# Nanobody mutations against an acyl carrier protein

A phenylalanine projects from a helix of this betaproteobacterial acyl carrier protein, beside a serine and a stretch of aliphatic side chains. This is the site the starting nanobody (VHH) faces. All structures and binding effects here are computed, not measured.

Target sequence: MDQEIEILKQYIRNETGHTGPIEPDDDLLKTGLLDSFSIVSLAMFAQEHFGVEFEGDDLVRENLASLSSLVALIRRRSTSE

Starting nanobody: QVKLQESGGGLVQPGGSLRLSCASSVPIFNIDSVGWYRQAPGKQRELVAGIKGGGGFKYADSVKGRFTISRDDAKNTVFLQMNSLTTEDTAVYYCNADSDGGDDDAFYWGQGTQVTVSS

Modelled complex:
Amino acid sequence: MDQEIEILKQYIRNETGHTGPIEPDDDLLKTGLLDSFSIVSLAMFAQEHFGVEFEGDDLVRENLASLSSLVALIRRRSTSE
Amino acid sequence: QVKLQESGGGLVQPGGSLRLSCASSVPIFNIDSVGWYRQAPGKQRELVAGIKGGGGFKYADSVKGRFTISRDDAKNTVFLQMNSLTTEDTAVYYCNADSDGGDDDAFYWGQGTQVTVSS
């Protein structure tokens, strides 16, 4: 089980009240599950929770719009350097 | 292509005011939500103020009562009025919009405008 995915799902459920399934590849913006504020808030939560730093160029749709892409970003930044 | 362009930044003394503009290349009535964020050196980008889909407002606690976000659909522009500025407000300010238009570019950032508050 991917612990990053489950932690991010719990954050989304807490912020939105959403109780249904959230698939890792679901587009969180196009489905309307999150708006632009919530997507950025999720990214900031991920930085604090996982102890990583995102650069400005990281905050793009390709990285933020799904749980799987956000986890890939987290892991990329966790190696530092 | 959708483009956002920030303007109105500059050097200002503490206690001063600035008005930031975010011009959109598409009609802003197609924008579901729009917000101003800022990033100070060595810090992460943070929400300053936003207009939600449906018209609600969101403000960071540190700017409540001092900053006002607004939009002018006829000018395709979103504004941030910043009053009672302090040195802690020094940052690059970015606008961000979530458009319900074209699928590929529904989530946009501008290039940023520098605000420097210095005594």

Numbering is sequential along each chain, with no antibody scheme. Mutations are always in the nanobody, and each step is compared with the working design, the best so far.

## G35Y/D104G

G35 in CDR1 grazes target F37, and D104 in CDR3 grazes target R61. Once both mutations are in, predicted affinity is lower. Y35 packs on target F37 and the G104 backbone hydrogen-bonds to target R61, but binder S33 loses its contacts with target S36 and F37. The new ring may displace an existing partner.

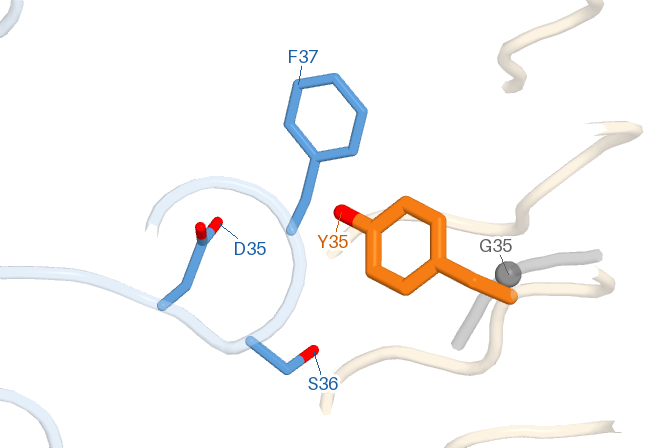
G35Y near target D35, S36 and F37, with the old side chain gray, the new one orange and target residues blue. Only one of the repeated predictions is pictured each time, with dashes for its possible hydrogen bonds; a bond that most other predictions lack is treated as absent in the text.

## K52Y/F107W

K52 in CDR2 packs on target F37, while F107 in CDR3 covers target S36, I39, V40, R61 and L64. In this variant, modelled recognition is better, and it becomes the working design.

Y52 keeps the F37 contact and adds packing and a hydrogen bond with target D35. W107 extends to target L29, L59 and V60, hydrogen-bonds to S36 and pairs backbones with L59. The larger indole plausibly fills this hydrophobic patch more fully, though either mutation could account for the gain.

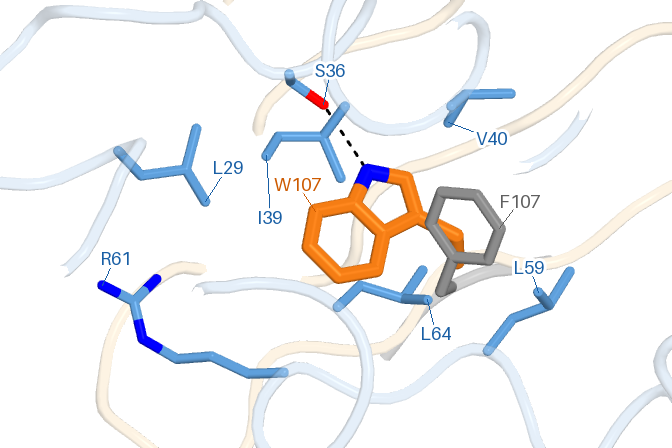
F107W among target L29, I39, V40, L59 and L64, with the old binder laid onto the new pose.

## Y52L/N96G

Y52 engages target D35 and F37, and N96 in CDR3 rests on target V40. The pair appears highly detrimental to predicted binding. No reliable pose emerges. Leucine lacks the ring and hydroxyl, and glycine has no side chain to pack, so either loss could matter.

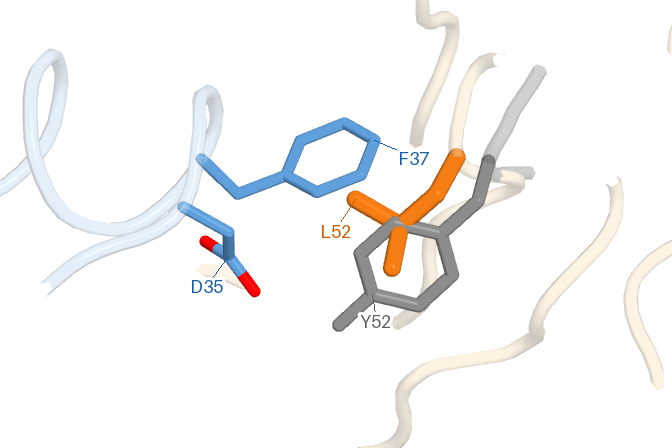
Y52L beside target D35 and F37.

## D103Y

D103 in CDR3 has no stable target contact. With tyrosine there, expected affinity is about unchanged, and the mutation is not kept. The Y103 backbone hydrogen-bonds to target R61, while binder D105 loses its packing and salt bridge with that arginine. These changes may offset each other.

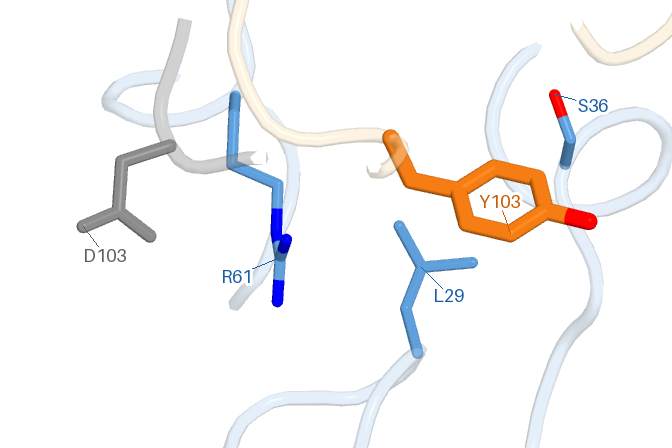
D103Y near target L29, S36 and R61, with the old binder laid onto the new pose.

## V34S/G102Y/D105H

V34 in CDR1 brushes target F37, and G102 in CDR3 has no steady partner. D105 holds target R61 through packing, a salt bridge and a backbone hydrogen bond. Predicted recognition is poorer in this variant. S34 and Y102 add no contacts, and H105 leaves R61 to skim target L59 and V60. Losing the backbone bond may contribute.

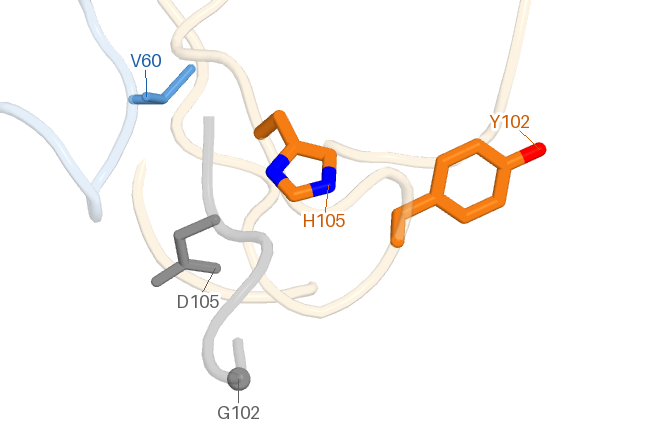
D105H and G102Y with target V60, the old binder laid onto the new pose.

## G56R/G102R/A106V

G56 in CDR2 and G102 make no lasting contact, while A106 in CDR3 packs on target V60. The set appears detrimental to modelled binding. Neither arginine finds a partner, V106 loses V60, and binder K58 loses its salt bridge to target D35. The branched valine may shift the loop, but its effect is not isolated.

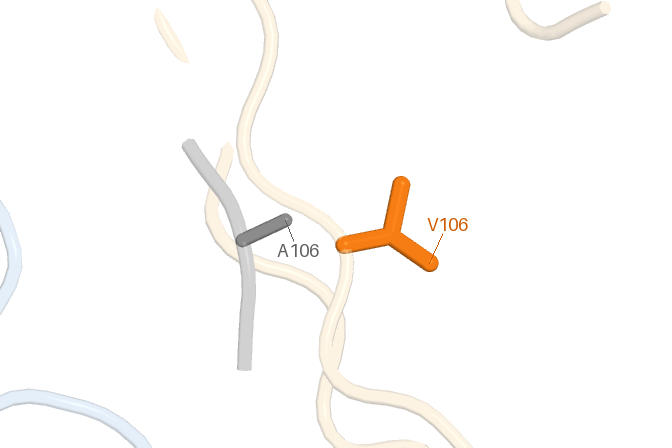
A106V, with the old binder laid onto the new pose and no target residue close enough to draw.

## V34G/I51V/Y52D

V34 and I51 in CDR2 lie at the edge of target F37, and Y52 contacts both F37 and target D35. With these mutations, predicted affinity is far lower. The complex has no dependable pose. An aspartate at 52 could repel target D35, and trimming the other two side chains could loosen the nanobody's core.

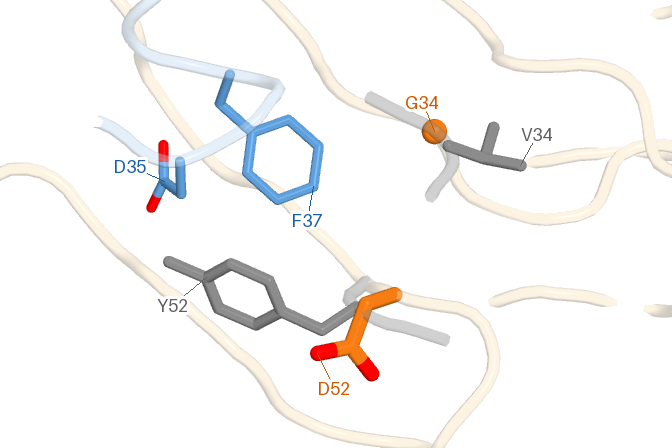
Y52D and V34G near target D35 and F37.

## V34I/G35D

Binder V34 and G35 both touch target F37 only lightly. In this variant, computed recognition is much poorer. The pose is uncertain, so contacts offer no explanation. A carboxylate may be costly to bury beside the phenyl ring.

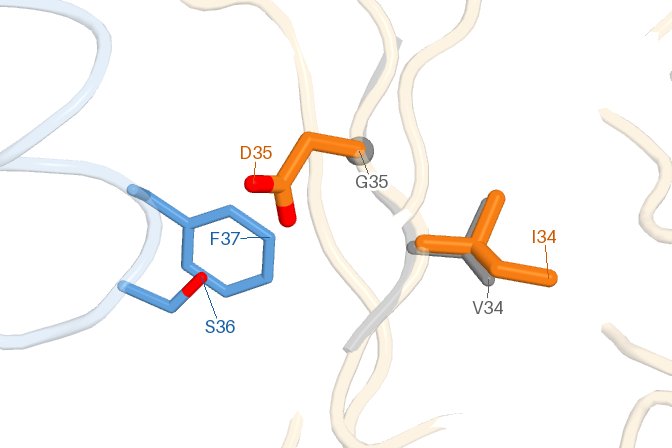
G35D and V34I near target S36 and F37, with the variant laid onto the earlier design's pose.

## S33R/N96D

S33 in CDR1 packs on target F37, and N96 on target V40. The pair appears strongly detrimental to predicted binding. It yields no trustworthy pose. Arginine may be too long for its space, or aspartate too polar beside V40.

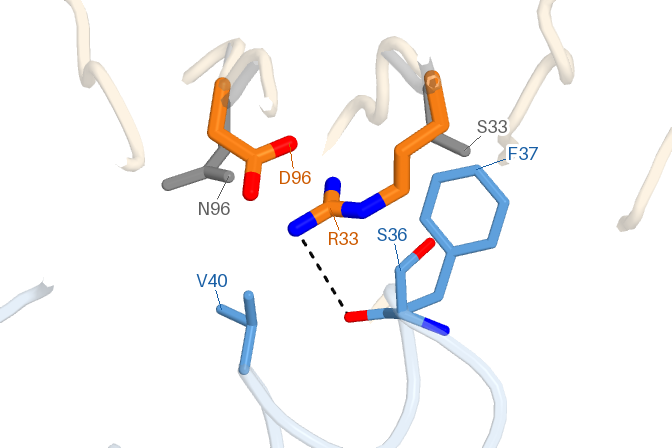
S33R and N96D near target S36, F37 and V40.

## V34F/W107T

V34 skims target F37, while W107 spans the target's hydrophobic patch from L29 to L64. Once both are replaced, expected affinity is lower. F34 gains nothing. T107 packs only on target V60 and hydrogen-bonds to the R61 backbone. Binder W109 picks up target L59, which may partly compensate.

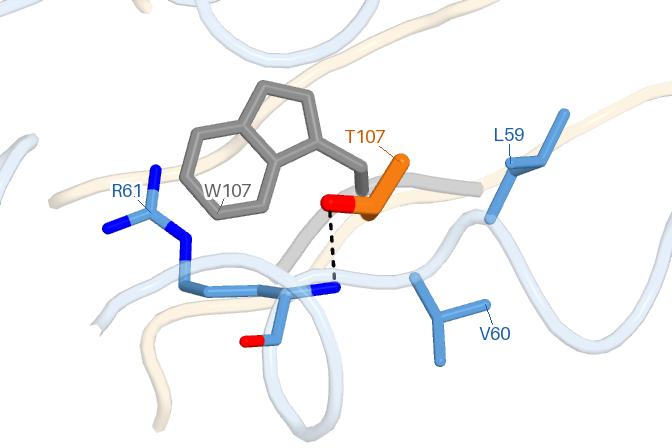
W107T with target L59, V60 and R61, the old binder laid onto the new pose.

## W107Y

Here the same tryptophan, with its broad packing and backbone bond to target L59, changes alone. Modelled recognition is much poorer. Y107 keeps target I39, V40 and L64 and hydrogen-bonds to the S36 backbone, but loses L29, L59, V60 and R61. The indole's shape seems to matter. Size alone cannot explain it, since the threonine variant suffers less.

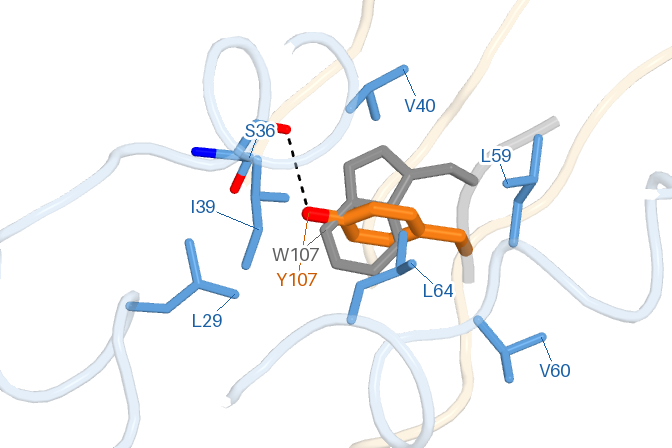
W107Y among target L29, S36, I39, V40, L59, V60 and L64.

## S33Y/D105L

S33 lies against target F37, and D105 grips target R61. These mutations appear very damaging to predicted binding. No convincing pose remains. Added bulk could crowd either contact, but the two effects cannot be separated.

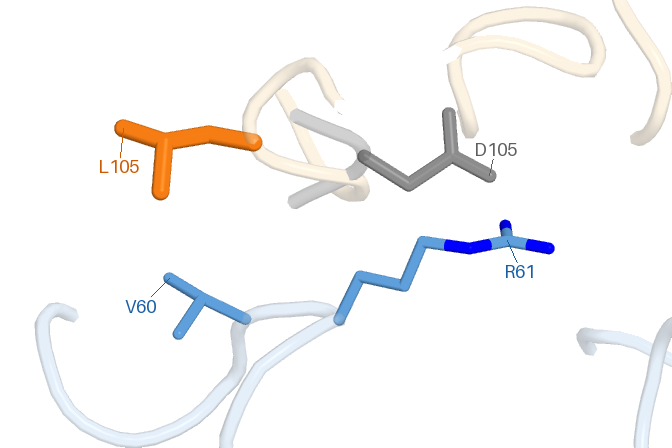
D105L near target V60 and R61.

## Y52S/N96D/W107Y

Y52 contacts target D35 and F37, N96 contacts target V40, and W107 fills the hydrophobic patch. With all three replaced, computed affinity is far lower. The binder has no well-defined placement. W107Y is costly on its own and may be enough to explain this.

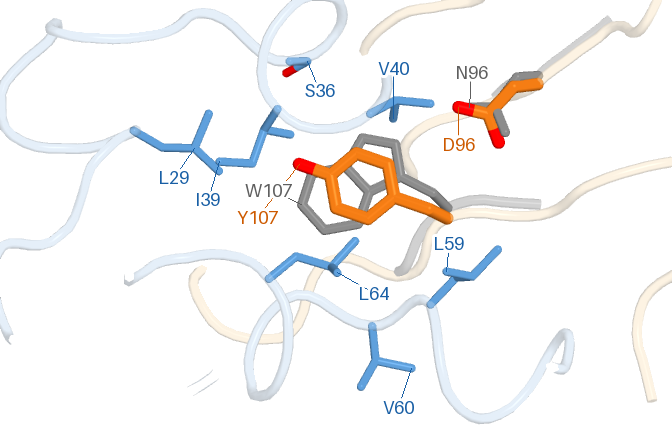
W107Y and N96D near target L29, S36, I39, V40 and L64.

## D105G

D105 packs on target R61, forms a salt bridge with it and bonds to its backbone. In the glycine variant, predicted recognition is better, and this becomes the working design. Only the backbone hydrogen bond survives, so the side-chain contacts are dispensable. Glycine may let the loop make that bond with less strain, consistent with the poorer histidine and leucine variants, although those carry other mutations.

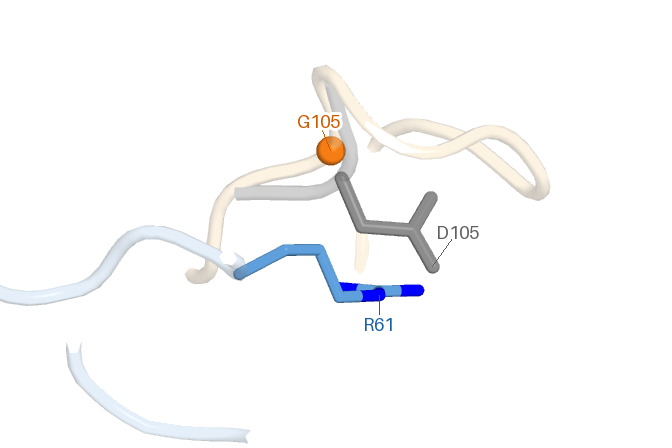
D105G beside target R61.

## G50N

G50 in CDR2 just reaches target F37. Asparagine appears severely detrimental to modelled binding. No credible pose is found. This single mutation suggests that the glycine matters by leaving room for the target's ring.

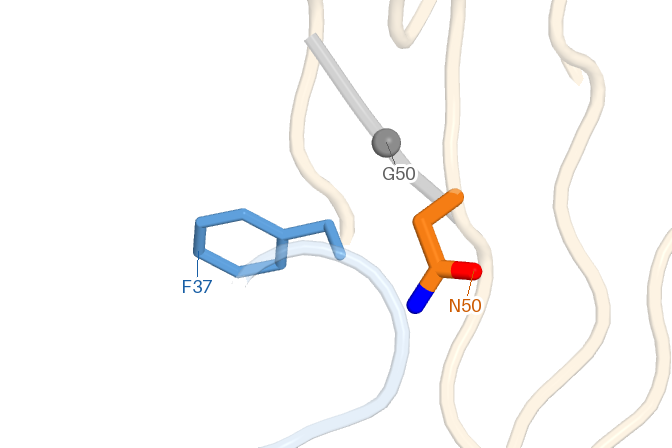
G50N beside target F37.

## S33D/D98L/A106R

S33 packs on target F37, and A106 on target V60. D98 in CDR3 hydrogen-bonds to target S36 and forms a salt bridge with R61. Once these mutations are in, predicted affinity is higher, and all three enter the working design.

D33 keeps F37 and hydrogen-bonds to S36, which L98 now only brushes. R106 keeps V60 and adds a salt bridge to target D57. Arginine plausibly suits this spot because its aliphatic stem can pack while its tip reaches the acid, but no mutation can be credited alone.

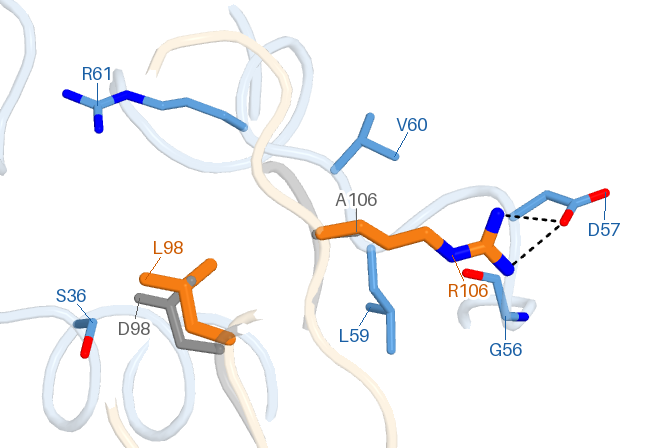
A106R and D98L near target S36, D57, V60 and R61.

## I28V/D104E

Neither I28 in CDR1 nor D104 has a steady target contact. Computed recognition is essentially intact, and the working design stays as it is. Both replacements are conservative and remain off the interface, which probably explains the tolerance.

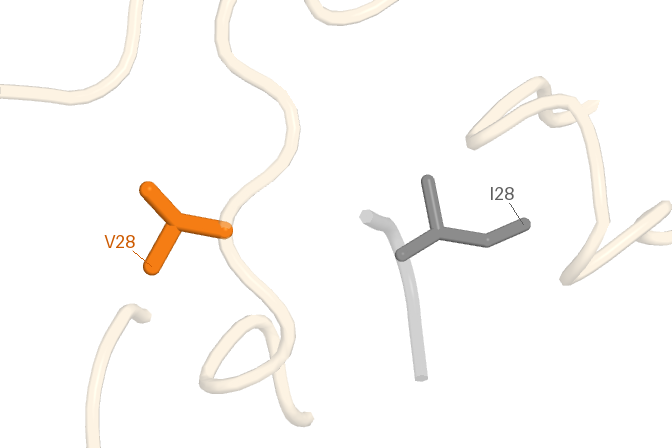
I28V, with the old binder laid onto the new pose and no target residue close enough to draw.

## D33S/I51L/G102L

D33 contacts target S36 and F37, I51 grazes target F37, and G102 grazes target R61. The combination appears highly detrimental to predicted binding. S33 and L51 preserve their contacts, but L102 has no partner. Binder G101 loses its backbone bond to target R61, and binder D103 its salt bridge to target K30. Leucine at 102 may reshape CDR3, though the other mutations could contribute.

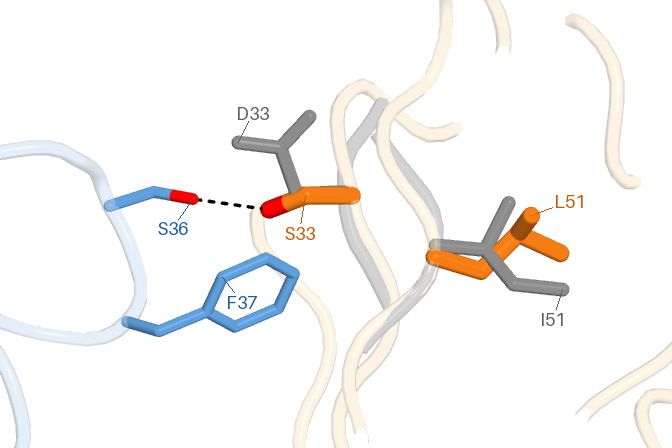
D33S and I51L near target S36 and F37.

## The resulting design and what the site favors

The best design carries S33D/K52Y/D98L/D105G/A106R/F107W. It is predicted to bind far better than the starting nanobody, with a confidently modelled interface.

Final sequence: QVKLQESGGGLVQPGGSLRLSCASSVPIFNIDDVGWYRQAPGKQRELVAGIYGGGGFKYADSVKGRFTISRDDAKNTVFLQMNSLTTEDTAVYYCNALSDGGDDGRWYWGQGTQVTVSS

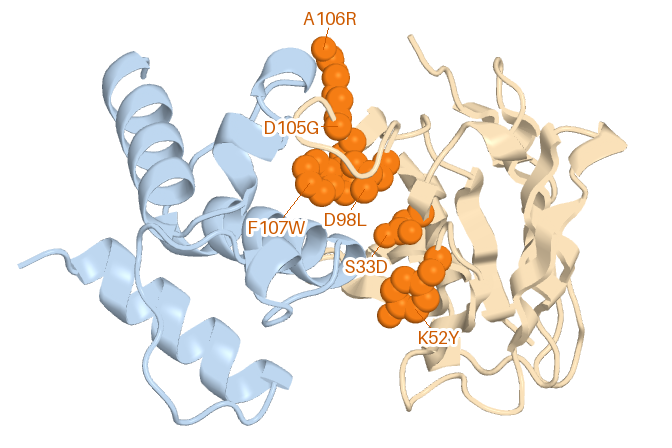
The final complex, with the target pale blue, the binder pale orange and side chains that differ from the start as orange spheres.

The predictions favor tryptophan at binder 107, covering target L29, I39, V40, L59, V60 and L64. Framework Y37, R45 and W109 extend the packing across target V40 and M44. Around target F37, they favor binder L47, a tyrosine at 52 that also bonds to target D35, and a small hydrogen-bonding residue at 33 facing target S36.

At the rim, the favored design pairs binder K58 with target D35, binder D103 with target K30, and binder R106 with target D57. Target R61 is held through backbone bonds from binder G101 and G105, with glycine preferred to aspartate at 105.

The clearest changes to avoid, each tested alone, are W107Y and G50N. Evidence from combined mutations also argues against bulk at binder 33 or 102, replacing G35 or Y52, and aspartate or glycine at 96.